# A nanobody against the helical face of a Fic C-terminal domain protein

The surface this nanobody covers is mostly helical: a hydrophobic patch, an acidic stretch on one side and lysines around the rim, with loops completing the site. It belongs to a Tissierellales protein containing a filamentation induced by cAMP (Fic)-like C-terminal domain, and the sequence may represent just one domain.

Target sequence: MIAKSSEHDGEHDGEHDEIQDITAKLLKFCKEPKTRVEIQEFLEIKSRSYLSQKILRPLIKGELLKLTIPDKPTSKNQKYYSNR

Starting nanobody (VHH): QVQLQESGGGLVQAGGSLRLSCAASGRTESINFMGWFRKAPGKEREFVAAISRNGGNQYYADSVKGRFAFSRDNAKNTVYLQMNSLKPEDTAVYYCVAIGVSYSSSSNFTLTVYWGQGTQVTVSS

Co-folded model of the target and the binder:
Amino acid sequence: MIAKSSEHDGEHDGEHDEIQDITAKLLKFCKEPKTRVEIQEFLEIKSRSYLSQKILRPLIKGELLKLTIPDKPTSKNQKYYSNR
Amino acid sequence: QVQLQESGGGLVQAGGSLRLSCAASGRTESINFMGWFRKAPGKEREFVAAISRNGGNQYYADSVKGRFAFSRDNAKNTVYLQMNSLKPEDTAVYYCVAIGVSYSSSSNFTLTVYWGQGTQVTVSS
């Protein structure tokens, strides 16, 4: 239950709502391929490491996001997509 | 920890309708996203529709927008995909997907993706 982080402060509820909202927004946004920078700007996530490790990698591992260049994960031309 | 069970697939003529169901069980309180993907032969799995936990945001692939409608029965932890005006190109195995969020502390979380087994939809011309 998320309530322990606390309905006392809407910002904590907003953080949990943000995680729920982030996954849906990202999948919609990436219906066309997007770069990491475009995703960071869209989601307003400044940390490259946070985005990559906490959001992108789990979704890629779970096959909700795909890479346009899967054999070169660090390619500067890399893009992420959810829909073709 | 979360199990997804799809149902409602079948054979239907072009122009027809089907309603898919996806029932979630197990640790469903962690689910904050549910959606549908589909895989046609020779194609990669593609996004169809998604809904946020509270039902306030619904998302559709352009190819199904206006024809498919998402709905949710909160009491049953079940989502439905009403598919109208079906076309042969909608033929695919349809997969339910859920994303769970597990918090290890107030500021640390893990996302886990859960997939159902799929249900076949075949649209004949």

All structures and binding effects described here come from computation, not experiment. Numbering runs sequentially along each chain, and residues belong to the binder unless marked as the target's.

At the start, CDR1 and CDR2 lie along the target helix bearing Gln20 and Ala24, while CDR3 covers target Ile19, Ile55, Pro58 and Leu64. Framework residues reach the target's loops. Each variant is built on the current lead, initially the starting design, and compared with it.

## CDR loops on the hydrophobic patch

Q: What does p.Phe33Leu/p.Leu111Val do in CDR1 and CDR3?

A: It is predicted to impair binding and is not kept. Phe33 touches target Ala24 and Leu27, whereas leucine reaches only Ala24. Leu111 lies against target Ile55 and Pro58, and valine retains only Pro58. Both side chains shrink, so reduced hydrophobic coverage is a plausible cause.

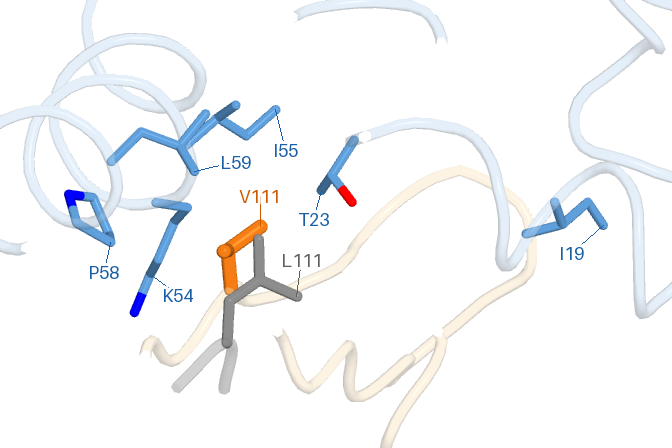
Binder p.Leu111Val is shown with the old side chain gray, the new one orange and target residues, including Ile55 and Pro58, blue. Each close-up shows one of several predicted models, with close polar atoms joined by dashes; some don't hold up in repeat predictions, and the text doesn't count them.

Q: How does CDR3 respond to p.Val101Ile/p.Tyr103Leu/p.Phe109Glu?

A: The modelled interaction gets weaker. Ile101 preserves the contact with target Ile19, but Leu103 loses tyrosine's hold on target His16. Phe109 nestles among target Ile19, Tyr50, Lys54 and Ile55, while glutamate only grazes Lys54. A carboxylate probably suits this largely nonpolar site poorly, despite the nearby lysine.

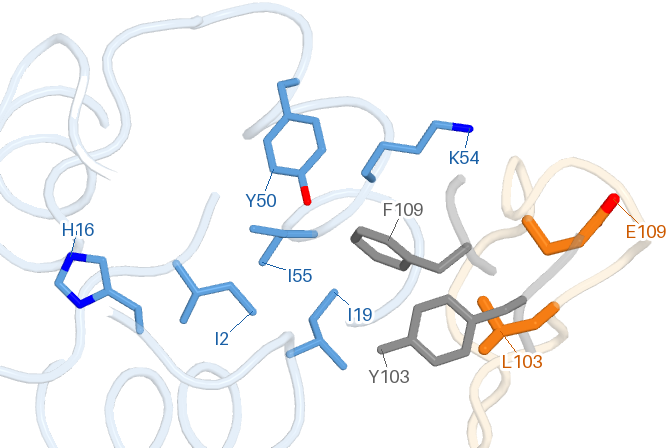
Binder p.Phe109Glu/p.Tyr103Leu appears with target His16, Ile19, Tyr50 and Lys54.

Q: What follows from p.Asn108Ile/p.Phe109Tyr in the same loop?

A: The predicted effect is negative. Position 108 trades a hydrogen bond to target Lys54 for packing against target Tyr50. Tyr109 still meets target Ile19 and Ile55 but loses Tyr50 and Lys54, including the bond from its own backbone, and the binder shifts. Losing the bonds to that lysine may be the cost.

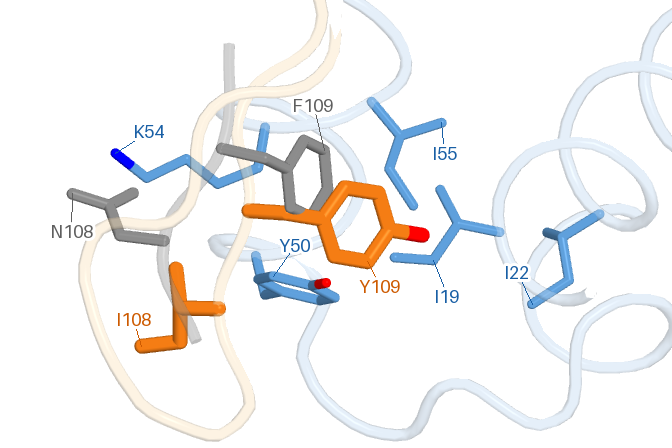
Binder p.Phe109Tyr/p.Asn108Ile is drawn with target Ile19, Tyr50, Lys54 and Ile55.

## CDR2 and CDR3 across the helical face

Q: What happens with p.Arg53Met/p.Ile99Gln/p.Val113Gln, spanning CDR2 and CDR3?

A: It is computed to be strongly unfavorable. In the current lead, Arg53 rests on target Gln20, Ile99 on target Thr23 and Leu64, and Val113 on target Gly62 and Leu64. The variant cannot be placed reliably, so its contacts are unknown. Polar amides may be poor partners for that target leucine.

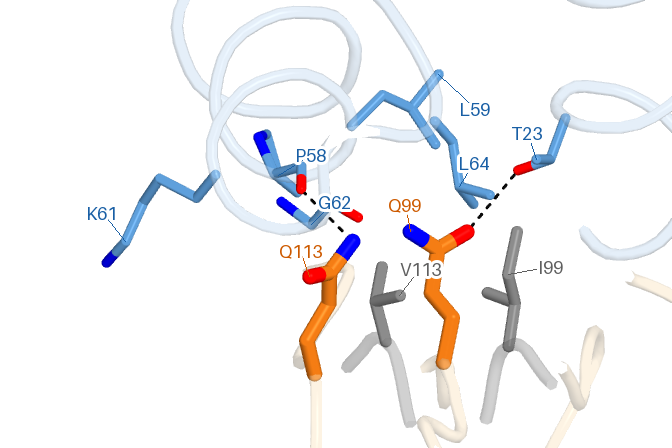
Binder p.Val113Gln/p.Ile99Gln is shown with target Thr23, Gly62 and Leu64.

Q: How does p.Phe33Val/p.Ser52Thr/p.Asn54Arg fare in CDR1 and CDR2?

A: It is predicted to improve binding greatly and becomes the current lead. Ser52 and Asn54 have no stable partners, but Thr52 meets target Gln20 and Asp21. Arg54 forms a salt bridge with target Asp17 and hydrogen bonds to the target's His16 backbone and Gln20. Position 33 moves from target Ala24 and Leu27 to Gln20, while framework Phe37 and Phe47 take up that leucine. A positive charge plausibly suits this acidic stretch, though no mutation is tested alone.

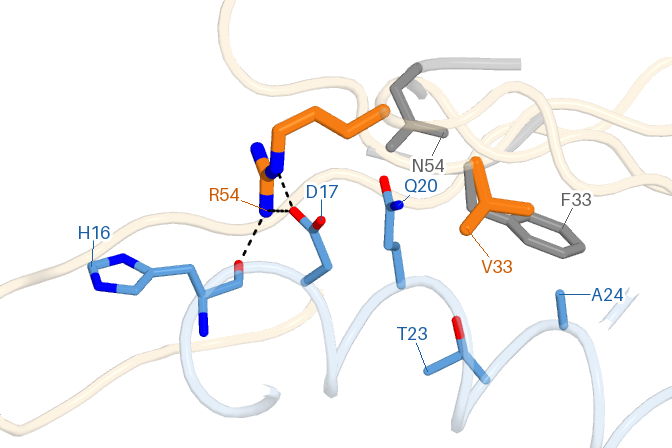
Binder p.Asn54Arg/p.Phe33Val appears with target His16, Asp17 and Gln20, the old binder laid onto the new pose.

Q: What comes of p.Thr52Ile/p.Leu111Phe?

A: The modelled interaction gets much weaker. Ile52 has the same partners as threonine, and position 111 leaves target Pro58 for Ile19, Ile22, Thr23 and Ile55. Elsewhere, Val33 and Arg53 lose contacts with target Gln20, and Glu46 loses its salt bridge to target Lys31. The larger ring may gain packing at the expense of the overall fit.

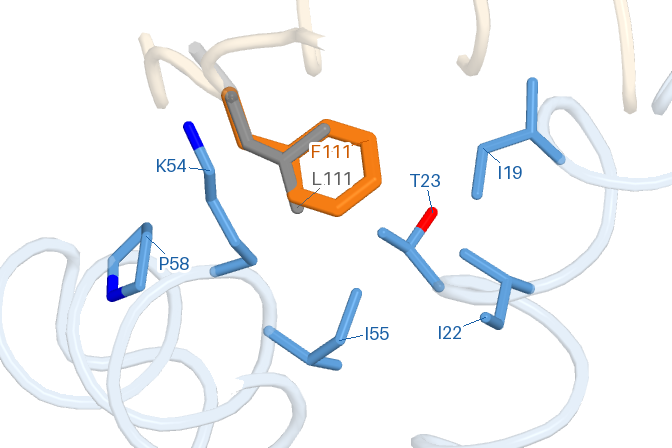
Binder p.Leu111Phe is drawn among target Ile19, Ile22, Thr23, Ile55 and Pro58.

Q: What is the effect of p.Gly55Glu/p.Gln58Arg/p.Tyr59Arg in CDR2?

A: It is predicted to be highly deleterious. Positions 55 and 58 make no lasting contact before or after. Tyr59 hydrogen bonds to target Asp21 and lies across Ala24, Lys25 and Lys28 on that helix. Arginine keeps only target Lys28, and the binder moves. A positive side chain is probably a poor substitute for a ring among lysines.

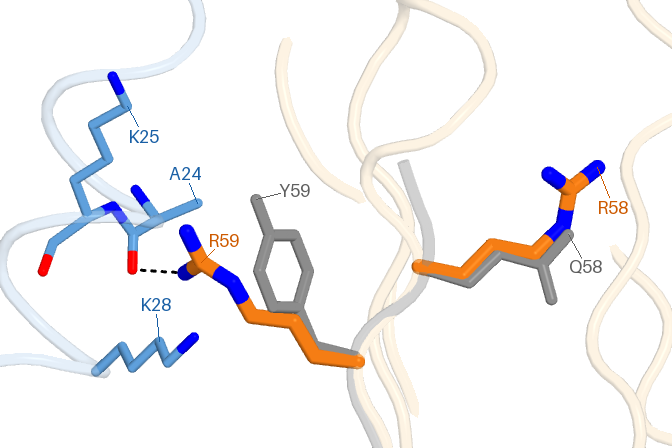
Binder p.Tyr59Arg/p.Gln58Arg appears with target Ala24, Lys25 and Lys28, the old binder laid onto the new pose.

Q: And p.Gly56Lys/p.Tyr59His, in the same loop?

A: The predicted effect is strongly negative. Neither residue at 56 engages the target steadily. His59 preserves tyrosine's packing but lacks its hydrogen bond to target Asp21, which also loses contact with Thr52. The missing bond may matter, as may replacing a flexible glycine.

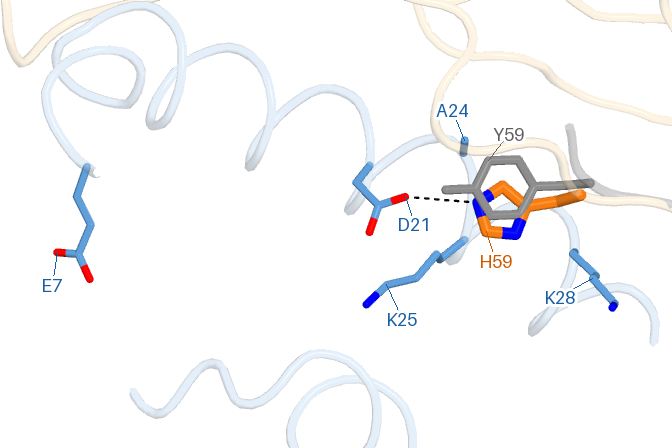
Binder p.Tyr59His is shown beside target Asp21, Ala24, Lys25 and Lys28.

## The central patch and its charged rim

Q: What does p.Tyr103Phe/p.Phe109Lys/p.Leu111Arg do to CDR3?

A: It is computed to be unfavorable. Position 103 loses its faint touch on target Ile19. Lys109 keeps target Ile19 but gives up Tyr50 and Lys54. Arg111 retains target Pro58 and adds target Thr23 and a hydrogen bond to the target's Lys54 backbone. These gains apparently fail to offset the lost ring at 109 and CDR2's lost contacts with target Gln20.

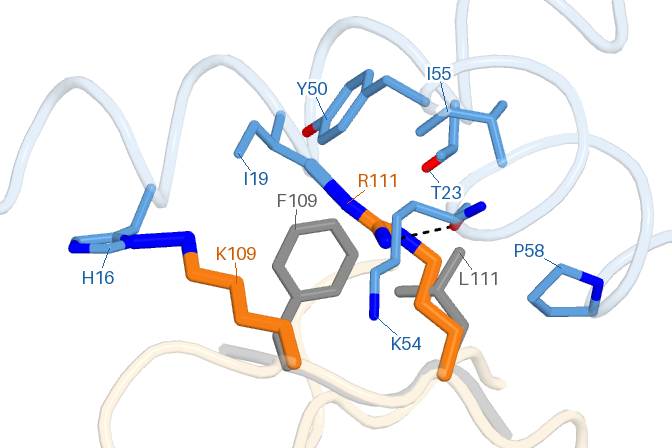
Binder p.Leu111Arg/p.Phe109Lys is drawn with target Ile19, Thr23, Tyr50, Lys54 and Pro58.

Q: How does p.Asn32Asp/p.Arg54Ser/p.Leu111Glu, with a mutation in each CDR, turn out?

A: It is predicted to impair binding severely. No dependable pose emerges, so only the old contacts offer clues: Asn32 brushes target Ile19 and Gln20, Arg54 pairs with target Asp17, and Leu111 rests on target Pro58. Removing the arginine while adding carboxylates near an acidic and hydrophobic surface is a likely mismatch.

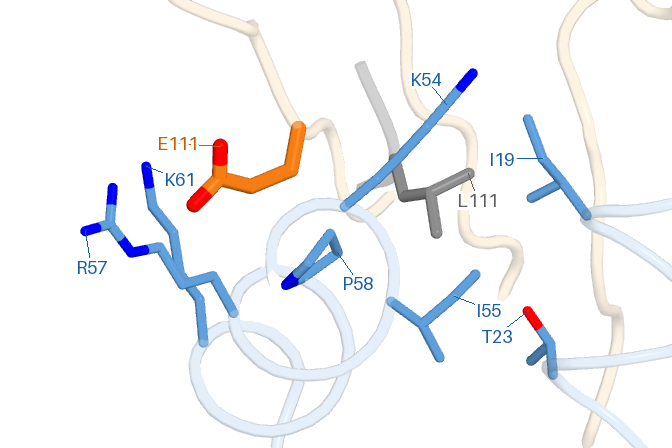
Binder p.Leu111Glu appears with target Ile19, Ile55 and Pro58.

Q: What results from p.Tyr59Arg/p.Val101Arg?

A: The modelled interaction becomes far weaker. Arg101 touches target Ile19 as valine does, but Arg59 only skims target Ala24, losing tyrosine's packing and hydrogen bond. The binder shifts, and Phe37 and Phe47 leave target Leu27. This again suggests that Tyr59 helps seat the nanobody.

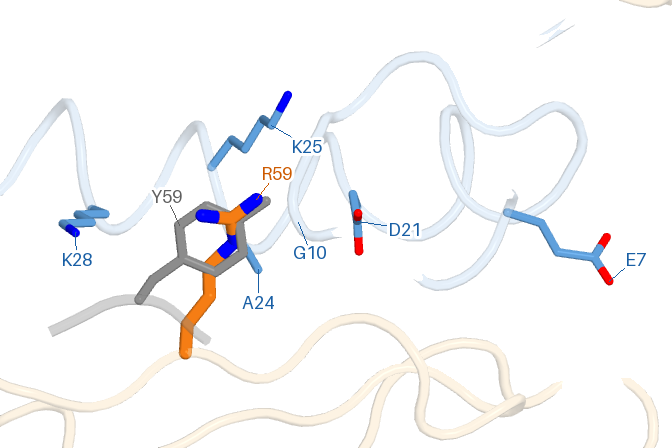
Binder p.Tyr59Arg is shown with target Asp21, Ala24, Lys25 and Lys28.

Q: What about p.Asn32Gly/p.Asn57Lys/p.Val101Ile, across the three CDRs?

A: The predicted effect is positive, making this the current lead. At 57, a hydrogen bond to target Asp21 gives way to packing and a salt bridge. Ile101 keeps target Ile19 and also reaches Gln20, while position 32 stays marginal. Charge pairing and added packing may both contribute, although Ile101 also occurs in an earlier variant predicted to be deleterious.

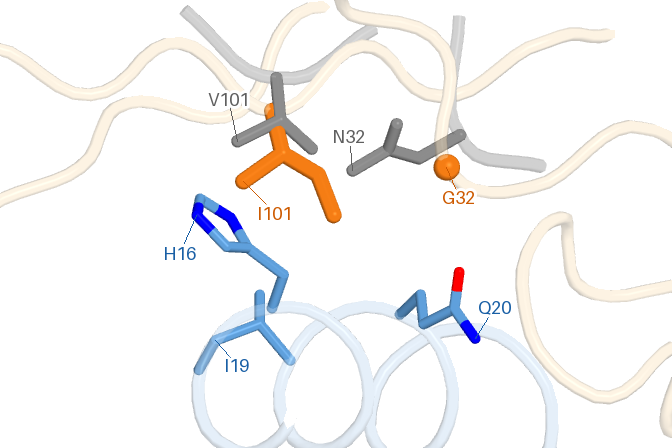
Binder p.Val101Ile/p.Asn32Gly is drawn with target His16, Ile19 and Gln20.

Q: How does the design respond to p.Val33Ser/p.Phe109Ser/p.Leu111Met?

A: The combination is predicted to be deleterious. Ser33 exchanges valine's packing on target Gln20 and Ala24 for a hydrogen bond to that glutamine's backbone. Met111 adds target Ile19 and Thr23 to leucine's partners, but Ser109 retains only a glancing touch on target Lys54. Serine is probably too small to cover the surface that phenylalanine does.

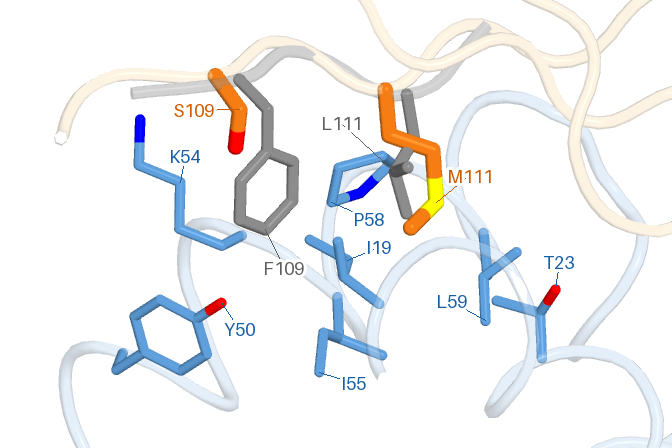
Binder p.Leu111Met/p.Phe109Ser appears with target Ile19, Thr23, Tyr50, Lys54 and Pro58.

Q: What does p.Gln58Thr/p.Ile99Leu do in CDR2 and CDR3?

A: The modelled interaction gets stronger, and the variant becomes the current lead. Position 58 has no steady partner in either form. Ile99 touches target Leu64, whereas leucine reaches target Thr23 and Leu59. Framework Glu44 and Phe47 gain contacts with target Tyr81 and Ser82, respectively, as some with target Lys31 disappear. Leucine's branching may fit better, though an indirect effect of Thr58 remains possible.

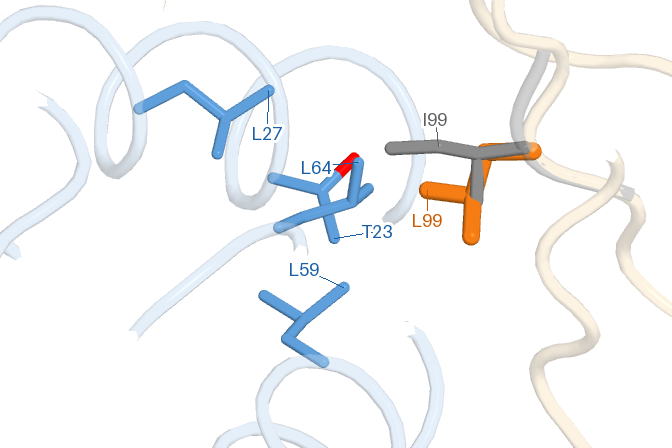
Binder p.Ile99Leu is shown among target Thr23, Leu27, Leu59 and Leu64.

## Around target Ile19 and Gln20

Q: What follows from p.Val33Thr/p.Thr52Pro in CDR1 and CDR2?

A: It is computed to be highly unfavorable. Thr33 keeps target Ala24 and hydrogen bonds to target Thr23 and the target's Gln20 backbone. Position 52 moves from target Gln20 to Ala24, and Arg54's backbone loses its bond to that glutamine. Proline may distort CDR2, and new hydrogen bonds need not repay the cost of shedding water.

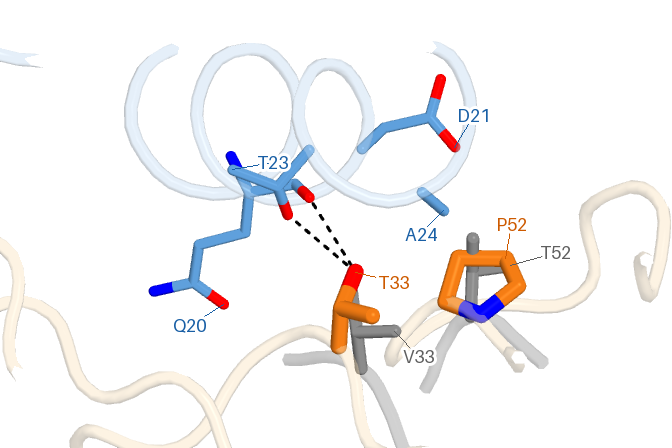
Binder p.Val33Thr/p.Thr52Pro is drawn with target Gln20, Asp21, Thr23 and Ala24.

Q: How does p.Arg53Glu/p.Ser106Ala/p.Phe109Leu fare in CDR2 and CDR3?

A: It is predicted to impair binding. Position 53 goes from grazing target Gln20 to bonding with it through the binder backbone, and 106 loses faint contacts with target Asp9 and Glu15. Leu109 holds target Ile19 but not Tyr50 or Lys54, suggesting that hydrophobicity alone cannot replace the ring.

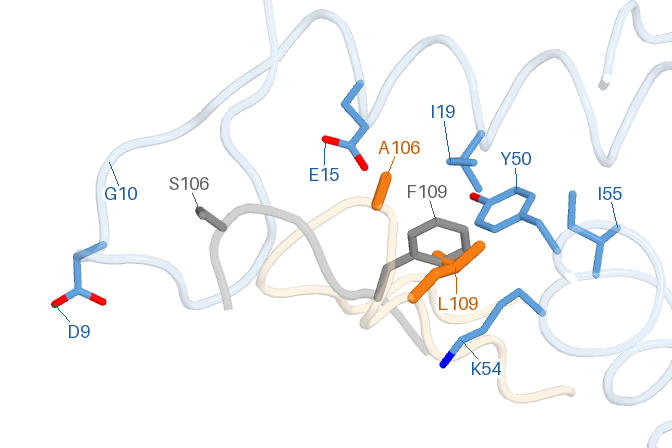
Binder p.Phe109Leu/p.Ser106Ala appears with target Asp9, Glu15, Ile19, Tyr50 and Lys54.

Q: What happens with p.Tyr59Arg/p.Tyr103Trp/p.Phe109Leu?

A: A large negative effect is predicted. Trp103 keeps tyrosine's contacts with target Glu15 and His16, while Leu109 again holds only target Ile19. Arg59 loses the ring's packing and sits near target Lys31, where the like charges probably repel. The pose changes, as in every variant carrying Arg59.

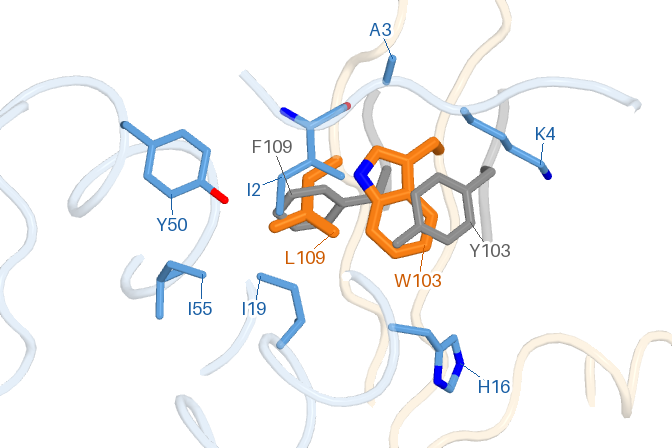
Binder p.Tyr103Trp/p.Phe109Leu is shown with target His16, Ile19, Tyr50 and Ile55.

Q: What is the effect of p.Gly32Ala/p.Leu111Ile in CDR1 and CDR3?

A: The modelled interaction gets much weaker. Ala32 grazes target Gln20 as glycine does, and Ile111 keeps target Pro58 while adding Ile55. Framework contacts rearrange, with Glu44 losing its salt bridge to target Arg84. The local contacts do not explain so large a change.

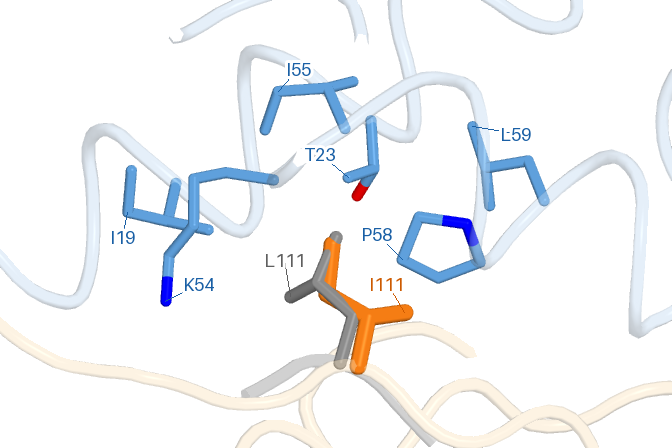
Binder p.Leu111Ile is drawn with target Ile55, Pro58 and Leu59.

## The whole interface

The best design carries p.Asn32Gly/p.Phe33Val/p.Ser52Thr/p.Asn54Arg/p.Asn57Lys/p.Gln58Thr/p.Ile99Leu/p.Val101Ile. Its interface is modelled with confidence, and its predicted binding is far better than the starting design's.

Final sequence: QVQLQESGGGLVQAGGSLRLSCAASGRTESIGVMGWFRKAPGKEREFVAAITRRGGKTYYADSVKGRFAFSRDNAKNTVYLQMNSLKPEDTAVYYCVALGISYSSSSNFTLTVYWGQGTQVTVSS

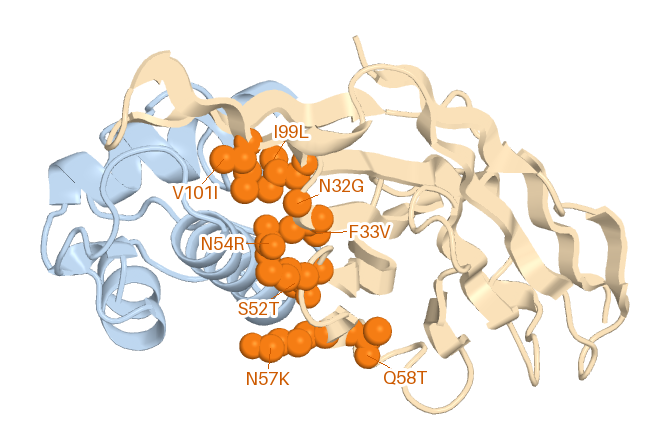
The final complex shows the target in pale blue and the binder in pale orange, with side chains that differ from the start as orange spheres.

The predictions favor positive side chains facing the acidic stretch: Arg54 opposite target Asp17 and Lys57 opposite target Asp21, with compact Val33 and Thr52 against target Gln20. They favor aromatic rings where the target presents lysines, with Tyr59 across target Ala24, Lys25 and Lys28, and Phe109 among target Ile19, Tyr50 and Lys54.

Over the hydrophobic patch, the preferred design uses aliphatic side chains: Leu99 at target Thr23 and Leu59, Ile101 at target Ile19, Leu111 at target Pro58 and Val113 at target Leu64. Framework Phe37, Glu44, Arg45, Phe47 and Trp115 engage the target's loops, though no variant tests them.

Because mutations come in groups, preferences at single positions remain inferences. The predictions argue against arginine at 59, replacing Phe109 or Leu111, glutamines at 99 and 113, and isoleucine or proline at 52. They favor matching charge and shape while preserving the surrounding fit, since extra contacts at one position often come with losses elsewhere.